# Nanobody substitutions at the surface of a VapC family toxin

The binder, a nanobody, covers a surface formed by the target's N-terminal segment, one side of a helix and residues near the C-terminus. Nonpolar side chains lie here among charged groups and accessible backbone. The target is a type II toxin-antitoxin system VapC family toxin from Acetobacteraceae.

Target sequence: MTTHGFVLDASVAIKMVVAEPGSDAARRLRGLRLLAPDLIWAECGNILWKAVRRGILEAPQAELACATLLRLPFEVVPSAGLLPAALQRAVTLDHPAYDCLYLELAATLGLPLVTADRRLRLLASPGVQVIGLDDLT

Starting binder sequence: QVQLQESGGGLVQPGGSLRLSCIASGRTSSIFEMGWFRQVPGKERTFVSGIFWLGKASYYVNSVKGRFTISRDRAKNTVYLQMNSLKPEDTAVYYCAALLEGSRDYYWGQGTQVTVSS

All structures and binding effects described here are computed, not observed. Numbering is sequential along each chain, without an antibody numbering scheme. Residues belong to the binder unless assigned to the target. Each candidate is compared with the parent sequence, the best design at that point.

## F32M and L99K

Following F32M and L99K, predicted affinity for the target decreases. In the parent sequence, Phe32 of CDR1 rests against target Phe6, Arg28, Leu29 and Leu32, and Leu99 of CDR3 also meets target Leu32. The candidate cannot be placed reliably. A charge beside this largely nonpolar patch may be costly, as may losing the ring.

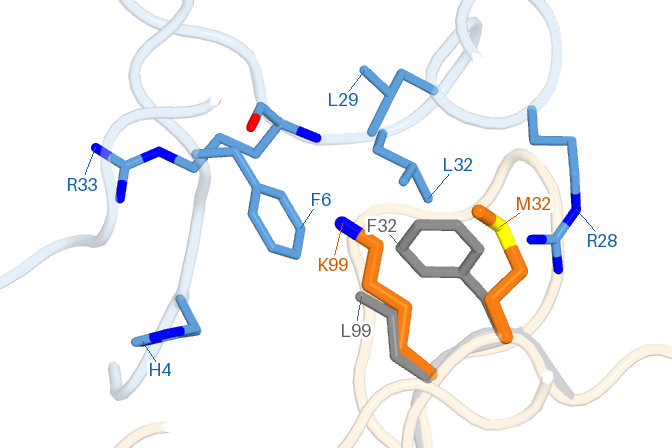
F32M and L99K overlaid on the earlier pose near target Phe6, Arg28, Leu29 and Leu32, with old side chains gray, new ones orange and target residues blue. Throughout, dashed lines are the polar contacts of just the one model drawn; the text goes by what most predictions agree on, which may be fewer bonds.

## L54F and E101D

Grafting L54F and E101D onto the parent sequence improves its predicted grip. In CDR2, Phe54 only grazes target Leu136 and Thr137, much as leucine does. The shorter Asp101 in CDR3 preserves the salt bridge to target Arg28. Elsewhere, Ala57 gains a backbone hydrogen bond to target Asp135, while Tyr59 loses its hydrogen bond to target His4. These contacts offer no clear explanation. Both substitutions are carried forward.

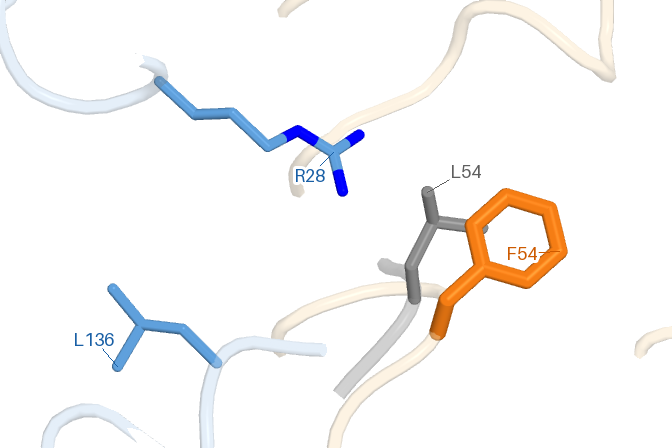
L54F beside target Arg28 and Leu136.

## F32L and L99N

F32L with L99N is predicted to bring a large improvement. Position 32 trades contact with target Arg28 for target Gly31 and Leu32, and position 99 moves from target Leu32 to Thr3. Phe54 now packs against target Arg28, and Phe52 against target Leu29, although Asp101 loses its salt bridge. The smaller residue at 32 may let the CDR2 rings settle onto the helix. Both substitutions join the parent sequence.

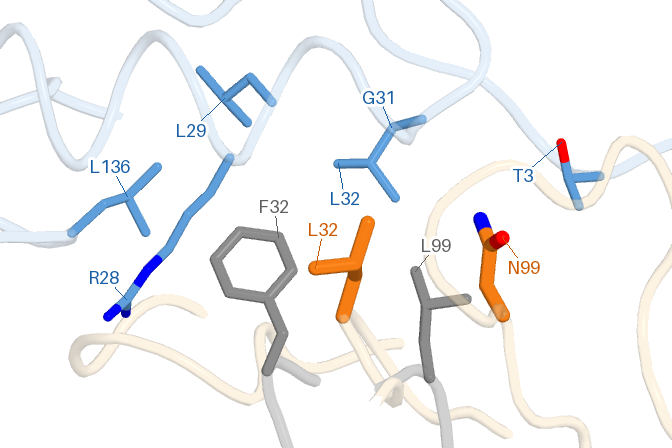
F32L and L99N among target Thr3, Arg28, Leu29, Gly31 and Leu32.

## F54G and N99L

For the F54G/N99L candidate, computed affinity falls sharply. Phe54 lies against target Arg28, Leu29 and Leu136, whereas glycine, lacking a side chain, only skims target Leu136 and Thr137. Leu99 keeps target Thr3 and adds target Leu32, which apparently cannot offset the lost ring.

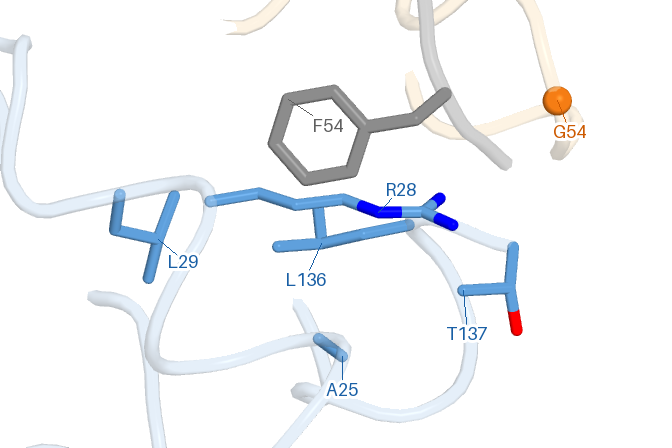
F54G near target Ala25, Arg28, Leu29 and Leu136.

## L32F and F54L

Taken together, the reversions L32F and F54L appear to disfavor binding in the model. Phe32 returns to target Arg28 and Leu29 and leaves target Gly31, while Leu54 makes only marginal contact. Phe52 loses target Leu29, and the Asp101 salt bridge reappears. The helix thus seems better served by aromatic rings from CDR2 than by one from CDR1.

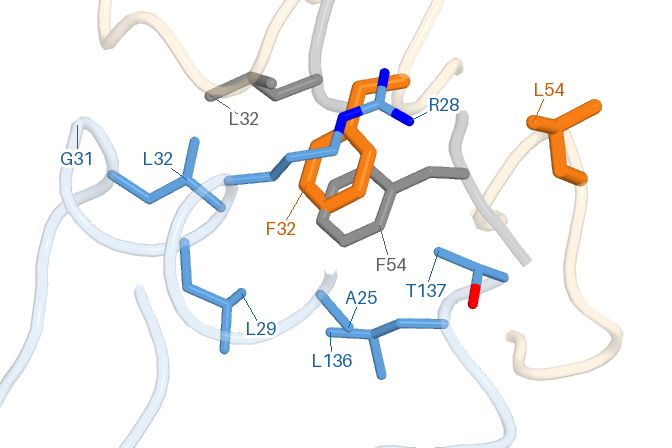
L32F and F54L near target Arg28, Leu29, Gly31, Leu32 and Leu136.

## G55A and Y59I

It seems that G55A and Y59I, placed in the parent sequence, are strongly unfavorable to predicted binding. In the parent's CDR2, Gly55 passes close to target Asp135 and Leu136, and Tyr59 spans target His4, Phe6, Pro112 and Ile131. No dependable pose emerges. Isoleucine probably cannot cover the same area as the ring, and alanine may constrain the loop.

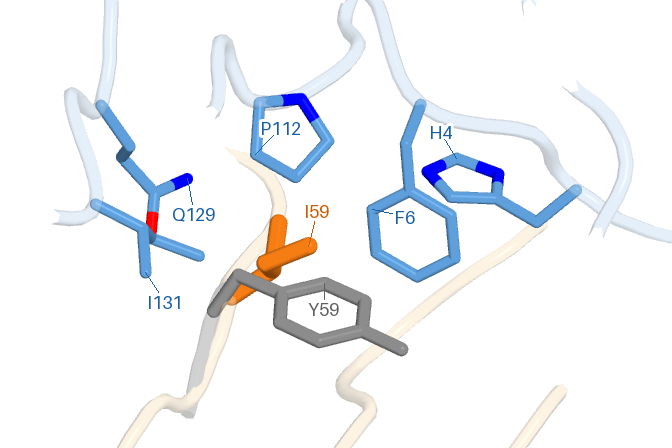
Y59I overlaid on the earlier pose near target His4, Phe6, Pro112 and Ile131.

## S58I and Y106N

Following S58I and Y106N, modelled affinity decreases steeply. Position 58 in CDR2 brushes target Gln129 with either side chain. Tyr106 of CDR3 lies along target Thr2, Thr3 and His4 and hydrogen-bonds to the backbone of target Met1 and His4. Asn106 offers only a bond to the backbone of target Thr2, suggesting that this extended segment needs a broader side chain. Phe54 also loses target Arg28 and Leu136.

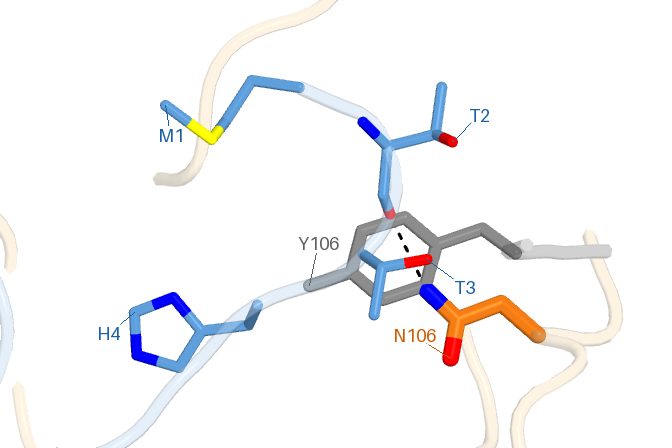
Y106N alongside target Met1, Thr2, Thr3 and His4.

## S58V and D105N

Grafting S58V and D105N onto the parent sequence greatly loosens its predicted grip. Val58 grazes target Ile131 as well as Gln129, and Asn105 in CDR3 loses the aspartate's faint contact with the target's N-terminus. Changes this small do not explain the drop. Phe54 again leaves target Arg28 and Leu136, so an indirect effect of branching at 58 is possible.

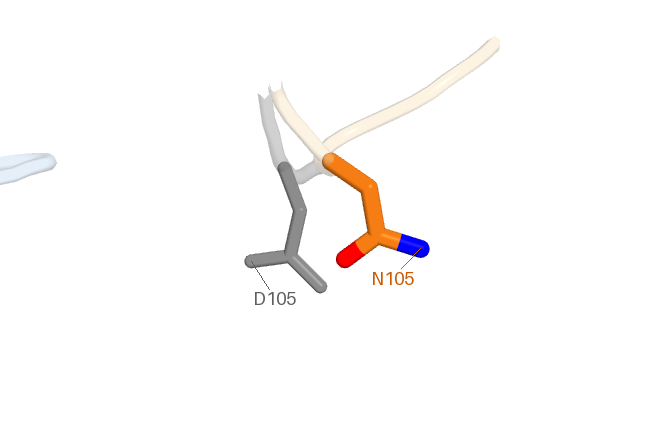
D105N with the earlier binder overlaid on the new pose, and no target residue near enough to draw.

## S29F and E33T

S29F with E33T, both in CDR1, is a probable improvement in computed binding. Position 29 has no lasting target contact as either residue. Glu33 packs against target Phe6, whereas Thr33 meets target Leu32. Removing a carboxylate from these nonpolar surroundings plausibly helps, though the substitutions are not tested separately. Both are carried forward.

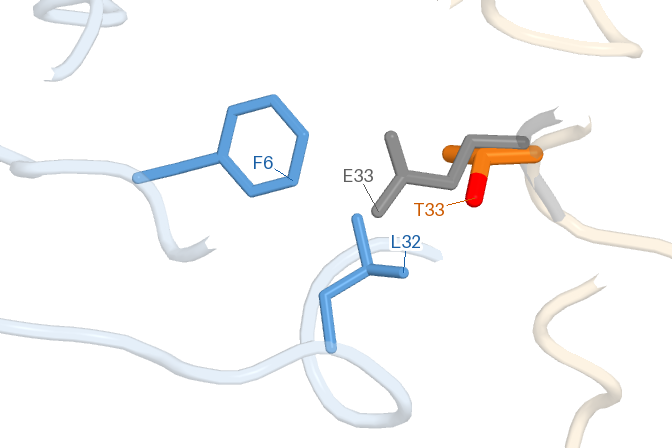
E33T beside target Phe6 and Leu32.

## T33I and F54G

For the T33I/F54G candidate, predicted affinity falls. Ile33 keeps target Leu32 and adds target Phe6, but Gly54 gives up the ring's packing against target Ala25, Arg28 and Leu136. The missing ring is the likelier cause, and the effect of isoleucine alone remains unknown.

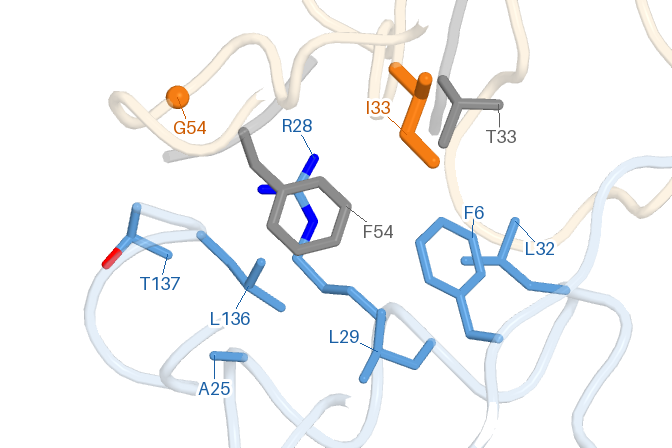
T33I and F54G near target Phe6, Ala25, Arg28, Leu32 and Leu136.

## S58N and Y106W

Together, S58N and Y106W appear to disfavor modelled binding strongly. The candidate has no trustworthy pose, so its contacts are unknown. In the parent sequence, Ser58 is peripheral, while Tyr106 packs against target Thr3 and hydrogen-bonds to the backbone of target His4. Tryptophan is bulkier and lacks the hydroxyl, so aromatic character alone may not suffice.

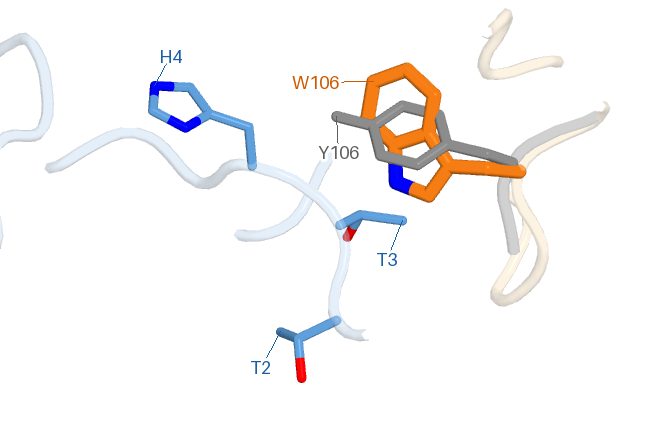
Y106W overlaid on the earlier pose beside target Thr2, Thr3 and His4.

## F52W and K56N

F52W and K56N, placed in the parent's CDR2, seem highly unfavorable to predicted binding. Phe52 sits among target Phe6, Leu29, Leu32 and Leu136, and Lys56 forms a backbone hydrogen bond with target Asp135. The model finds no convincing arrangement for the candidate. Asparagine could in principle keep that bond, so crowding by tryptophan is the more plausible cause.

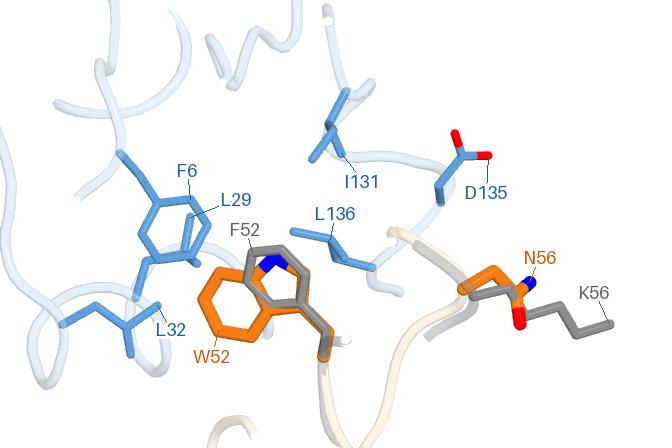
F52W and K56N overlaid on the earlier pose near target Phe6, Leu29, Leu32, Asp135 and Leu136.

## F54G and N99L with Phe29 and Thr33 present

Following F54G and N99L in the updated parent sequence, predicted affinity again decreases sharply. Gly54 forfeits packing against target Ala25, Arg28 and Leu136. Leu99 keeps the asparagine's contact with target Leu32 and adds target Thr3. The Asp101 salt bridge returns, but evidently does not make up the loss.

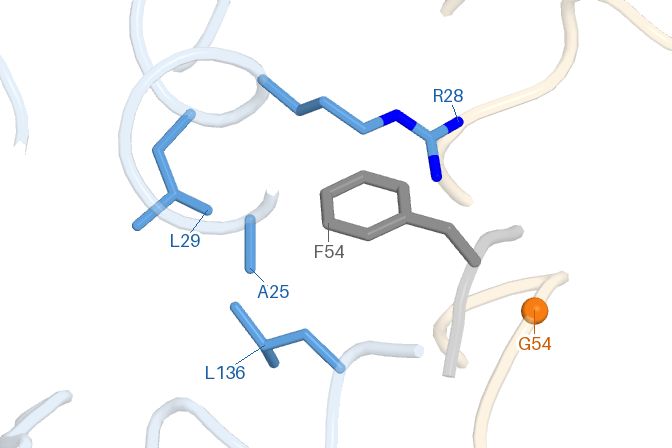
F54G near target Ala25, Arg28, Leu29 and Leu136.

## N99L and Y106S

Grafting N99L and Y106S onto the parent sequence is predicted to loosen its grip greatly. In the parent, Asn99 meets target Leu32 and Tyr106 holds target Thr3 and His4. The candidate's placement is unresolved. Serine is probably too short to stand in for tyrosine, although Leu99 may share responsibility.

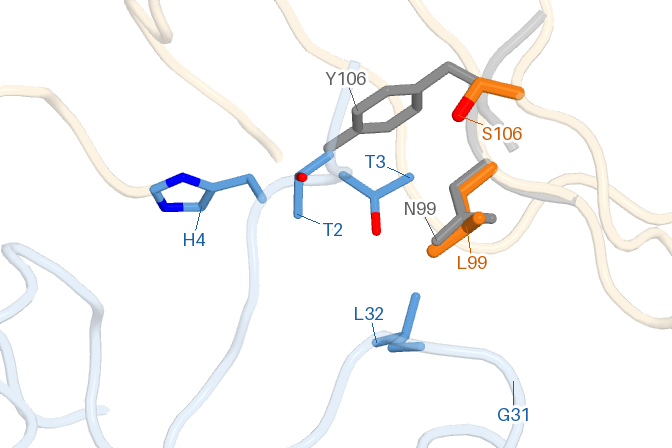
N99L and Y106S overlaid on the earlier pose near target Thr3, His4, Gly31 and Leu32.

## G55I and S58A

G55I with S58A is a probable impairment in the model. Ile55 extends glycine's light contacts to target Ala25, Ile131 and Leu133 without packing firmly, and Ala58 remains peripheral. Phe52 and Phe54 both lose target Leu136, suggesting that a side chain at 55 disturbs the neighboring rings.

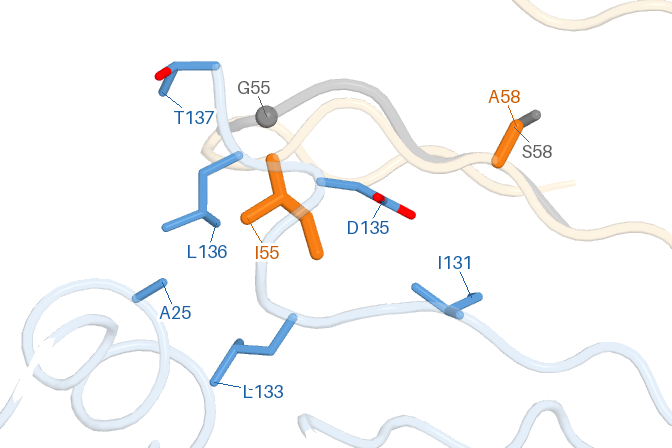
G55I and S58A near target Ala25, Ile131, Leu133 and Leu136.

## A57N and S58T

For the A57N/S58T candidate, expected affinity falls steeply. In the parent's CDR2, Ala57 rests on target Ile131 and Ser58 just reaches target Gln129. No reliable complex is obtained. A larger, polar residue at 57 may fit poorly against isoleucine, and an effect of Thr58 cannot be excluded.

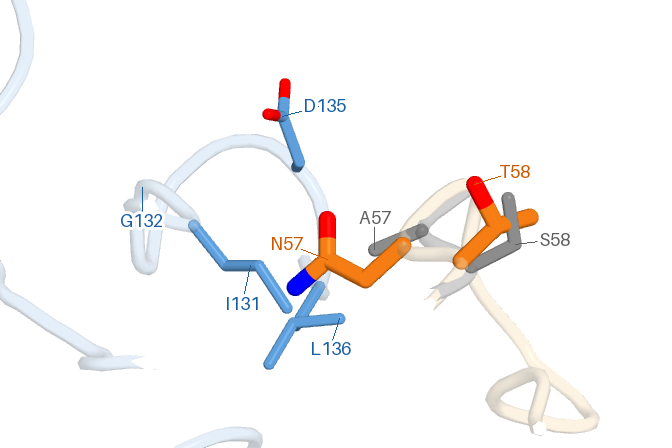
A57N and S58T overlaid on the earlier pose near target Ile131, Asp135 and Leu136.

## The resulting design

The best design carries S29F, F32L, E33T, L54F, L99N and E101D. Its interface is confidently modelled, and it is predicted to bind far better than the starting sequence.

Final binder sequence: QVQLQESGGGLVQPGGSLRLSCIASGRTFSILTMGWFRQVPGKERTFVSGIFWFGKASYYVNSVKGRFTISRDRAKNTVYLQMNSLKPEDTAVYYCAANLDGSRDYYWGQGTQVTVSS

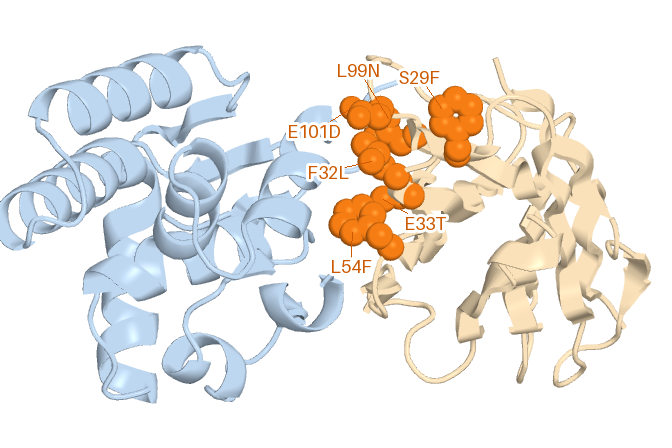
The final complex, with the target pale blue, the binder pale orange and side chains that differ from the start as orange spheres.

## What the predictions favor

Because substitutions come in pairs, preferences at single positions are inferences. The predictions favor an aromatic CDR2: Phe52 among target Phe6, Leu29, Leu32 and Leu136; Phe54 against target Ala25, Arg28 and Leu136; and Tyr59 across target His4, Phe6 and Pro112. Between them, they favor small Gly55, Ala57 and Ser58, with Lys56 and framework Tyr60 making backbone hydrogen bonds to target Asp135 and Gln129.

Around target Leu32, they favor uncharged, modestly sized residues: Leu32, Thr33 and Asn99. Along the target's N-terminus, Tyr106 supplies both packing and a hydrogen bond, supported by framework Arg45, Phe47 and Trp108. The salt bridge to target Arg28 appears dispensable.

The predictions argue against removing the rings at 54, 59 or 106, introducing tryptophan at 52 or 106, and placing charge near the nonpolar patch at 33 or 99. Every candidate that alters Gly55 or Ser58 also fares worse, so slight contact with the target does not make a position safe to change.